The target is a cupin domain-containing protein from Alphaproteobacteria.

Target sequence: MTVRRIVAANRDGRSTVISDDTGLSNAFAHVPGFDPVLVWQTHTAHGIHPATSPVTGQSVVPSIGGTSMFVVTFPPDSVMTAPEFNPQAAGAEYGERLPGLAELFEAENPGMHTSHTVDYDIVIDGELWCELDDGEVHLKVGDVLIQHGTRHAWRNRGDKPATVMFVLLGIPPG

Starting nanobody, numbered sequentially along its chain: QVQLVESGGGLVQAGGSLRLSCAASGSSISRYPIGWYRQAPGKQRELVAAIATGGTINYADSVKGRFTLSRDNAKNTVYLQMNSLKPEDTAVYYCNVLSIFQYWGQGTQVTVSS

Modelled complex:
Amino acid sequence: MTVRRIVAANRDGRSTVISDDTGLSNAFAHVPGFDPVLVWQTHTAHGIHPATSPVTGQSVVPSIGGTSMFVVTFPPDSVMTAPEFNPQAAGAEYGERLPGLAELFEAENPGMHTSHTVDYDIVIDGELWCELDDGEVHLKVGDVLIQHGTRHAWRNRGDKPATVMFVLLGIPPG
Amino acid sequence: QVQLVESGGGLVQAGGSLRLSCAASGSSISRYPIGWYRQAPGKQRELVAAIATGGTINYADSVKGRFTLSRDNAKNTVYLQMNSLKPEDTAVYYCNVLSIFQYWGQGTQVTVSS
Repeated sequence: MTVRRIVAANRDGRSTVISDDTGLSNAFAHVPGFDPVLVWQTHTAHGIHPATSPVTGQSVVPSIGGTSMFVVTFPPDSVMTAPEFNPQAAGAEYGERLPGLAELFEAENPGMHTSHTVDYDIVIDGELWCELDDGEVHLKVGDVLIQHGTRHAWRNRGDKPATVMFVLLGIPPG
Repeated sequence: QVQLVESGGGLVQAGGSLRLSCAASGSSISRYPIGWYRQAPGKQRELVAAIATGGTINYADSVKGRFTLSRDNAKNTVYLQMNSLKPEDTAVYYCNVLSIFQYWGQGTQVTVSS
């Protein structure tokens, strides 16, 4: 599934579609079926005005007061059991395609990461498991998980892809 | 956090068998895709066998039919049964969670003499 992104903004005091882009994708070469699309970001410095699209080298984790919106497709975990799977190449690809987020992943605890954000996570298709320190949550289509800076990992224990929308809200240090 | 410890390596003659163990602590081994890798001197590390969280098992072509991977959740351990061993199976064997960010332990040495 690819993403269509429509952006509406005010132009000369009138509500207007300022862009309409189809086929948005960030499909990994070294993790087949993994497609983490950063759809849009907001920054407090822009106020109500639309930010530019994310650019290469910027963090996908939002700034304080900002937001990052993703639509992510997760393949089944079994893709990593294929003999041709190359974890070093996959790790390099994560750092290239998801800067700022890749650095938050724990080296000794696969998939576990923590961001200083409040996250709204909504399952659009398939099913997914969110591993926490204390247990895990099985999420199905339409389920909503709200995360307050929680250490977690995403697991696809099924045999089908799962698609989840994430909105990460940048929170001041507290 | 899950910690994995490899054991069961040793010296064996060609045609013999060994059973490697990957014992987990800190979390249930069934929550993670687990793989055995090996690295011979001067060669790249390669995946030998892996089990997904759902139980699907994959083998490298070079070991298919000779090696058997199994998971015992009660003992929190993944086993690699290696039969019909050949000198080319000589390597350090590593057990790890299959992930894009991996650290490697000491491994366990398997040496197959002719």

All structures and mutation effects described here are inferred from computational prediction rather than measured.

What does R31Y+Y32F+S99R do to the starting design? In the binder's CDR1, Arg31 forms a salt bridge with target Glu136 and a backbone hydrogen bond to Arg157, while Tyr32 hydrogen-bonds to target Glu131. Ser99 in CDR3 grazes the target around Met80 and Pro110. Predicted binding is greatly reduced, and the starting design remains the current lead. The variant cannot be placed reliably, so lost polar contacts and crowding by arginine are only possible explanations.

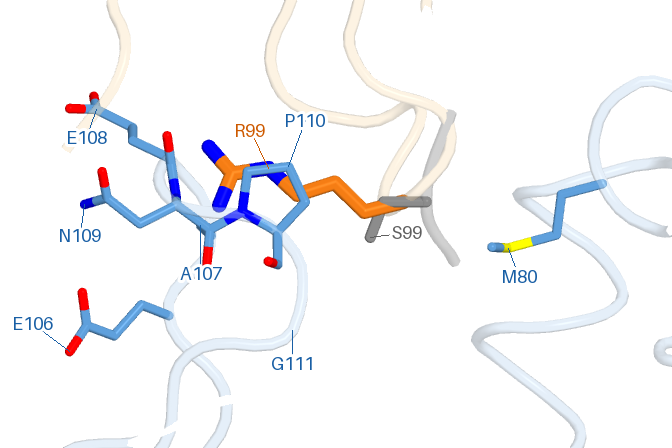
S99R overlaid on the earlier pose near target Met80, Glu108 and Pro110, with the old side chain gray, the new one orange and target residues blue. The close-ups each come from a single predicted structure, whose polar contacts are dashed; the text counts only contacts that most of the models share.

How does P33T+T56Q fare? Binder Pro33 brushes target Thr81, and Thr56 in CDR2 has no consistent partner. This variant is a better predicted binder and becomes the current lead. Gln56 rests against target Ser78 and hydrogen-bonds to Asp159 and the backbone of Arg157 and Gly158, while binder Thr33 makes only faint contact. The pose shifts: binder Arg31 trades target Glu136 for Glu131, and binder Tyr32 gives up its Glu131 hydrogen bond and meets target Pro110. Glutamine's longer reach plausibly helps, though neither mutation is tested alone.

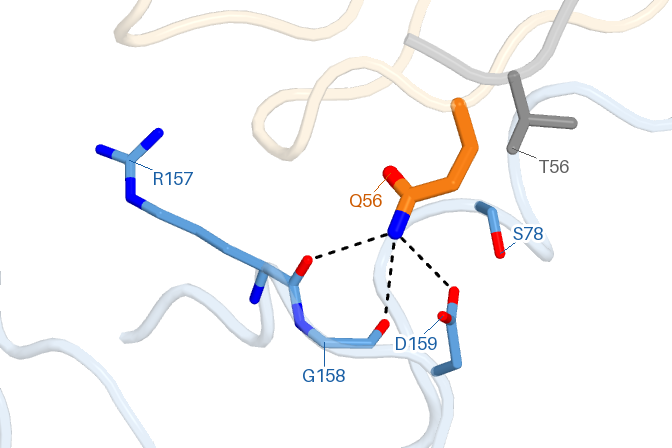
T56Q beside target Ser78, Arg157, Gly158 and Asp159.

What about the conservative set R31K+S99T+F101Y? Binder Arg31 pairs with target Glu131, while Ser99 and Phe101 lie against target Pro110 and Ala107, respectively. Predicted binding is reduced, so the set is dropped. Thr99 and Tyr101 keep those CDR3 contacts, but Lys31 only skims target Arg155 and Arg157. The missing salt bridge is the likeliest cause, suggesting that lysine's charge cannot stand in for arginine's broad, forked tip.

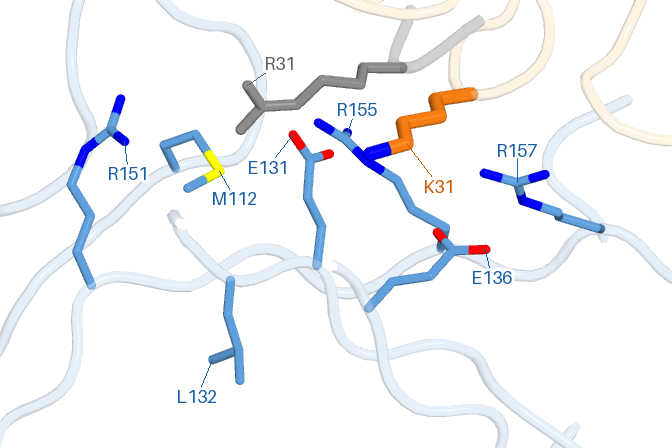
R31K among target Glu131, Glu136, Arg155 and Arg157.

What happens with Q56K alone? Binder Gln56 hydrogen-bonds to the target loop from Arg157 to Asp159. The result is a far poorer predicted binder, and glutamine stays. No dependable pose emerges. Although lysine might seem a match for target Asp159, it can only donate hydrogen bonds, whereas an amide also accepts them, and it brings positive charge toward target Arg157. Either could explain the loss.

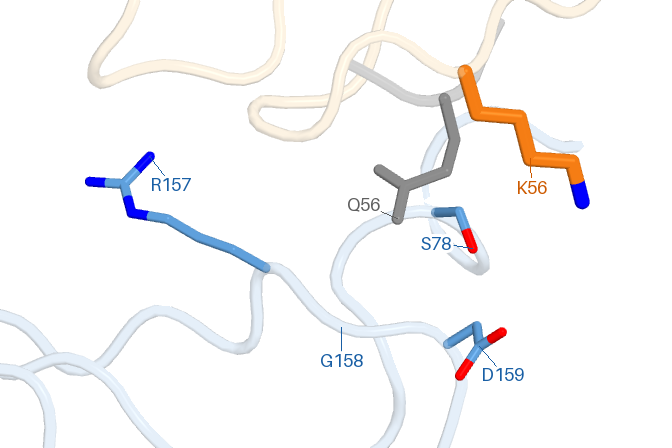
Q56K with target Ser78, Arg157, Gly158 and Asp159.

Where does G54L+S99G+F101I take the design? Binder Gly54 lightly touches target Arg157, while Ser99 and Phe101 meet target Pro110 and Ala107. Predicted binding is sharply reduced, and the current lead stands. With no trustworthy placement, contacts cannot identify the cause. Leucine may fit badly where CDR2 had a glycine, or the other mutations may reshape CDR3.

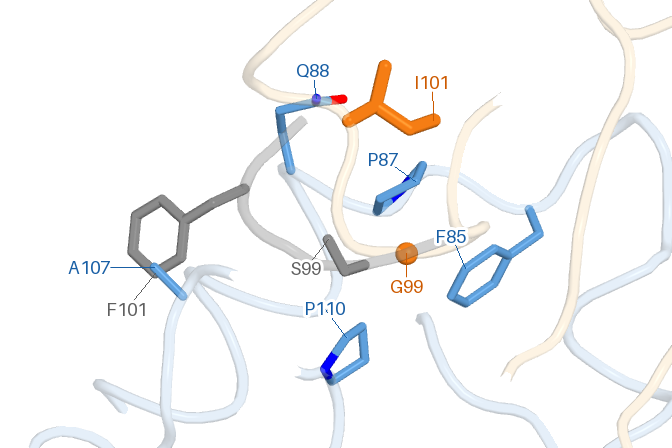
S99G+F101I superimposed on the earlier pose, near target Phe85, Pro87, Ala107 and Pro110.

What comes of R31S+A52T+I100F? Binder Arg31 holds the salt bridge to target Glu131, Ala52 nestles against target Asp77 and Ser78, and Ile100 lies on target Gly91. This is a much poorer predicted binder and is set aside. Its position on the target is uncertain. Serine cannot form the salt bridge, and the two larger side chains may crowd the target's helices, but these effects cannot be separated.

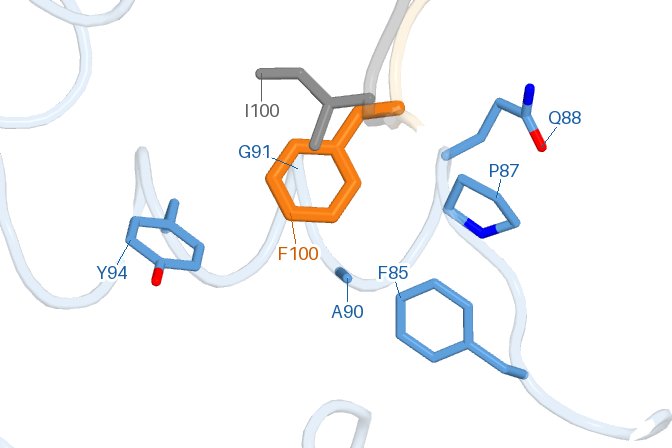
I100F laid onto the earlier pose beside target Ala90, Gly91 and Tyr94.

Does Y103K make a difference? Tyr103, at the end of CDR3, leans on target Glu108. Predicted binding is improved, and Y103K joins P33T+T56Q in the current lead. Lys103 has no persistent target contact in this model, so direct contacts do not explain the gain. Longer-range attraction to the acidic target loop carrying Glu106 and Glu108 is one possibility.

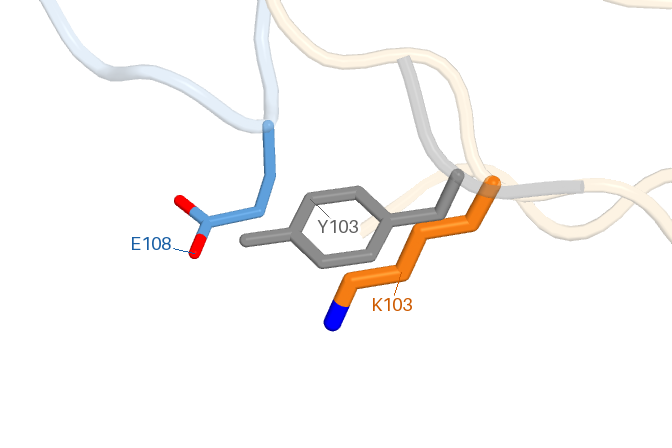
Y103K and target Glu108.

What is the effect of I100V+F101W? Binder Ile100 touches target Gly91 and makes a backbone hydrogen bond to target Gln88, while Phe101 sits against target Ala107. Predicted binding is essentially unchanged, and the mutations are not kept. Val100 and Trp101 reproduce these contacts, although binder Ala52 loses touch with target Asp77. The smaller aliphatic group and larger ring apparently do much the same jobs as their predecessors.

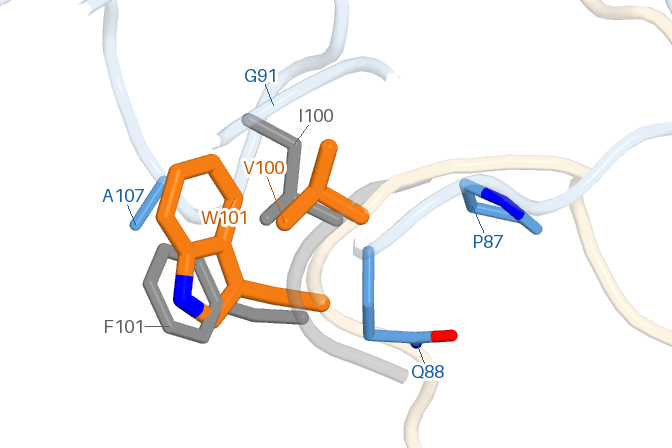
I100V+F101W near target Pro87, Gln88, Gly91 and Ala107.

How does S99G behave by itself? Binder Ser99 rests on target Pro110. The variant is a poorer predicted binder, leaving the current lead in place. Gly99 only brushes Pro110 and nearby target residues, although binder Ile100 now reaches target Tyr94 and binder Gln102 reaches target Pro87. In this setting, the lost packing or a more flexible CDR3 seems to outweigh those additions.

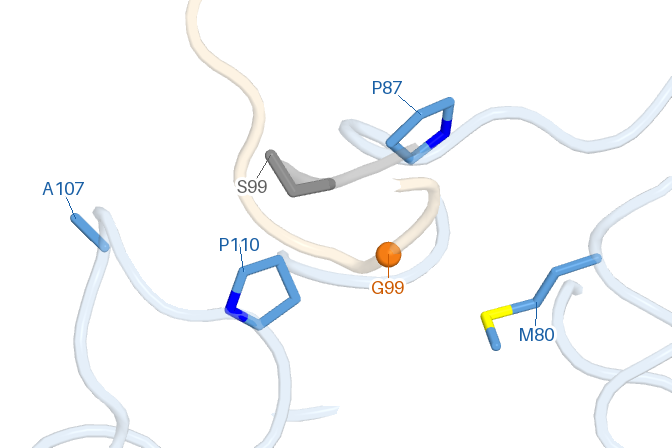
S99G amid target Met80, Pro87, Ala107 and Pro110.

What follows from A52N+Q56H+Q102H? Binder Ala52 fits against target Asp77 and Ser78, Gln56 bonds to the target's Arg157 to Asp159 loop, and Gln102 grazes target Gln88. Predicted binding is greatly reduced, and none is retained. The model finds no convincing arrangement. Histidine may fail to reproduce the Gln56 hydrogen bonds, and asparagine may be too large at position 52.

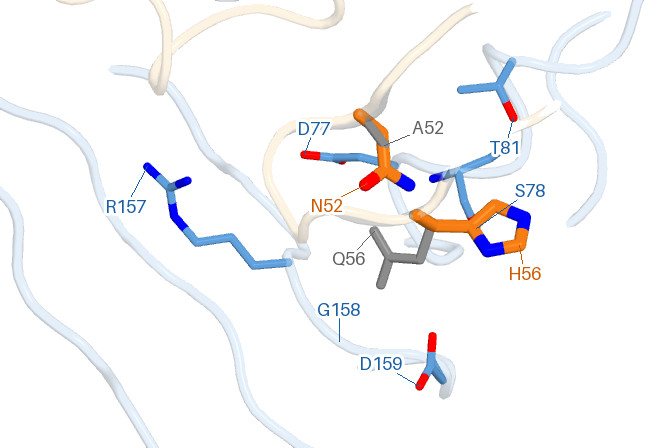
A52N+Q56H overlaid on the earlier pose by target Asp77, Ser78, Arg157 and Asp159.

And A52S+I100V? Binder Ala52 contacts target Asp77 and Ser78, while Ile100 contacts target Gly91 and, through its backbone, Gln88. Here predicted binding is reduced, so the current lead holds. Both new residues retain the packing, and binder Phe101 gains target Glu108, but the hydrogen bond to Gln88 disappears. Since I100V is tolerated alongside F101W, suspicion falls on Ser52, whose hydroxyl gains no hydrogen bond to the target, though the comparison is indirect.

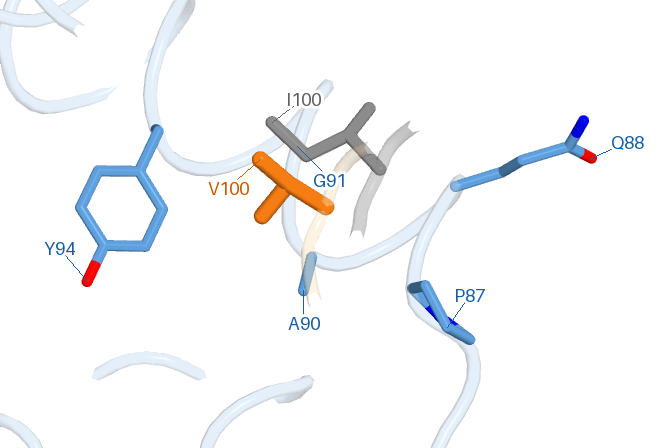
I100V next to target Gln88, Ala90, Gly91 and Tyr94.

How does the design respond to T53N+N58Y+I100G? In CDR2, Thr53 hydrogen-bonds to target Asp77 and Arg157, and Asn58 to the backbone of target Thr81. Binder Ile100 covers target Gly91. A far poorer predicted binder results, and it is discarded. There is no reliable pose to inspect, but disturbing two polar contact points while removing a hydrophobic side chain could weaken several parts of the interface at once.

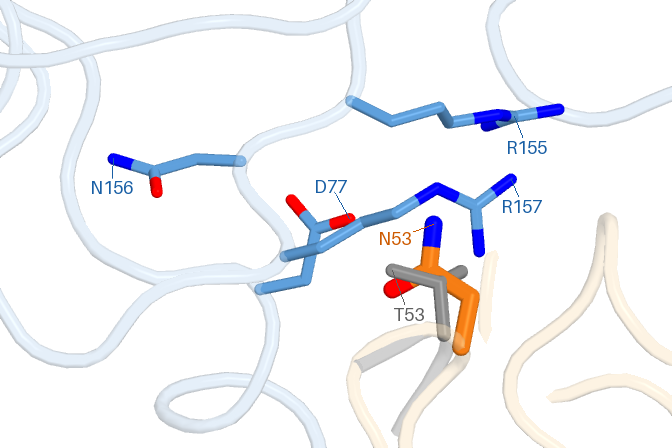
T53N placed on the earlier pose among target Asp77, Arg155, Asn156 and Arg157.

What does T33R bring? Binder Thr33 sits just within reach of target Asp77, Met80 and Thr81. Predicted binding is severely reduced, and threonine stays. The variant has no well-defined placement. Despite the nearby aspartate, arginine probably lacks room here, and target Arg155 could repel it. Light contact need not mean that there is space for a long side chain.

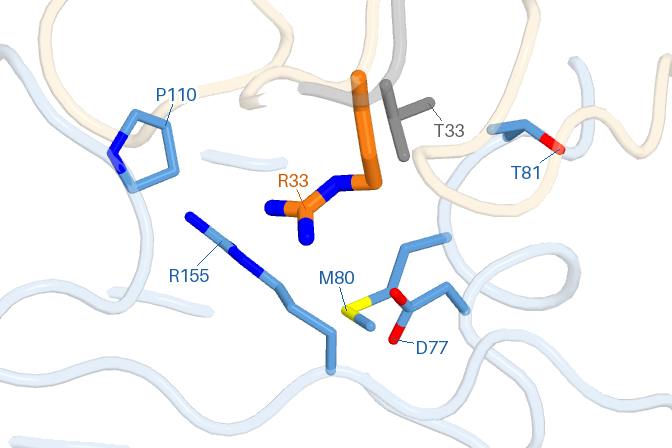
T33R with target Asp77, Met80, Thr81 and Arg155.

How does L98Q+S99L compare with the current lead? Binder Leu98 skims target Met80, Phe85 and Pro110, and Ser99 lies against that same proline. It is a poorer predicted binder and is not adopted. Yet Gln98 hydrogen-bonds to the target's Met80 backbone and presses against Met80 and Phe85, Leu99 touches target Met80 and Pro110, and further contacts appear elsewhere. These gains do not explain the result, though burying a polar amide or straining the loop might.

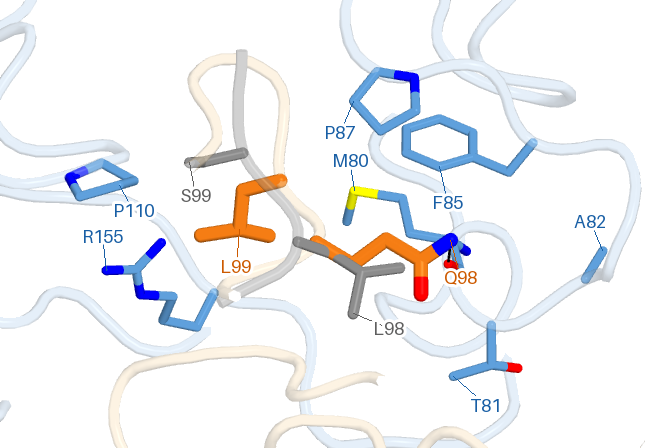
L98Q+S99L beside target Met80, Phe85, Pro87 and Pro110.

What happens with L98T+S99G+F101T? Binder Leu98 lightly touches target Met80, Phe85 and Pro110, while Ser99 and Phe101 rest on target Pro110 and Ala107. Predicted binding is improved, and all three mutations are kept. Thr101 stays against target Ala107 and adds hydrogen bonds to the backbone of Glu106 and Ala107, whereas binder Thr98 and Gly99 make only glancing contact. Binder Thr33, Leu47 and Ile100 gain packing against target Met80, Pro83 and Ala90, respectively. Smaller residues may let CDR3 settle more snugly. Because S99G alone is unfavorable, the gain seems to depend on one or both threonines.

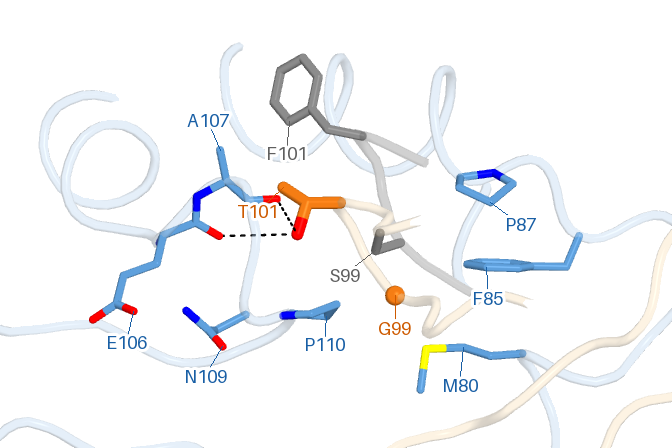
S99G+F101T near target Met80, Glu106, Ala107 and Pro110.

Which design is best overall? It carries P33T+T56Q+L98T+S99G+F101T+Y103K and is a far better predicted binder than the starting nanobody, with a confidently modelled interface.

Final sequence: QVQLVESGGGLVQAGGSLRLSCAASGSSISRYTIGWYRQAPGKQRELVAAIATGGQINYADSVKGRFTLSRDNAKNTVYLQMNSLKPEDTAVYYCNVTGITQKWGQGTQVTVSS

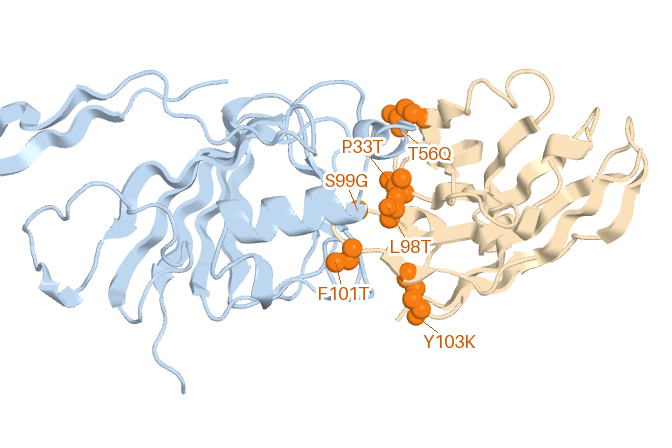
The whole final complex, with the target pale blue, the binder pale orange and side chains that differ from the start as orange spheres.

So what does this target want from a binder? In CDR2, the predictions favor neutral hydrogen-bonding side chains: Gln56 for the target's Arg157 to Asp159 loop and Thr53 for target Asp77, with a small Ala52 beside them. In CDR1, they favor Arg31 paired with target Glu131, Tyr32 against target Asn109 and Pro110, and a compact residue at position 33.

In CDR3, they favor an aliphatic residue at position 100, where isoleucine ends up against target Ala90, Tyr94 and Phe105. Thr98, Gly99 and Thr101 are favored as a set, with Thr101 bonding to the target backbone. Lysine suits position 103 and forms a salt bridge with target Glu108 in the final model.

The predictions argue most directly against arginine at position 33, lysine at 56, and glycine at 99 without the accompanying threonines. Every variant replacing binder Arg31 or enlarging Ala52 or Ser99 also loses ground, although always in combination with other mutations. Extra contacts alone do not ensure better predicted binding.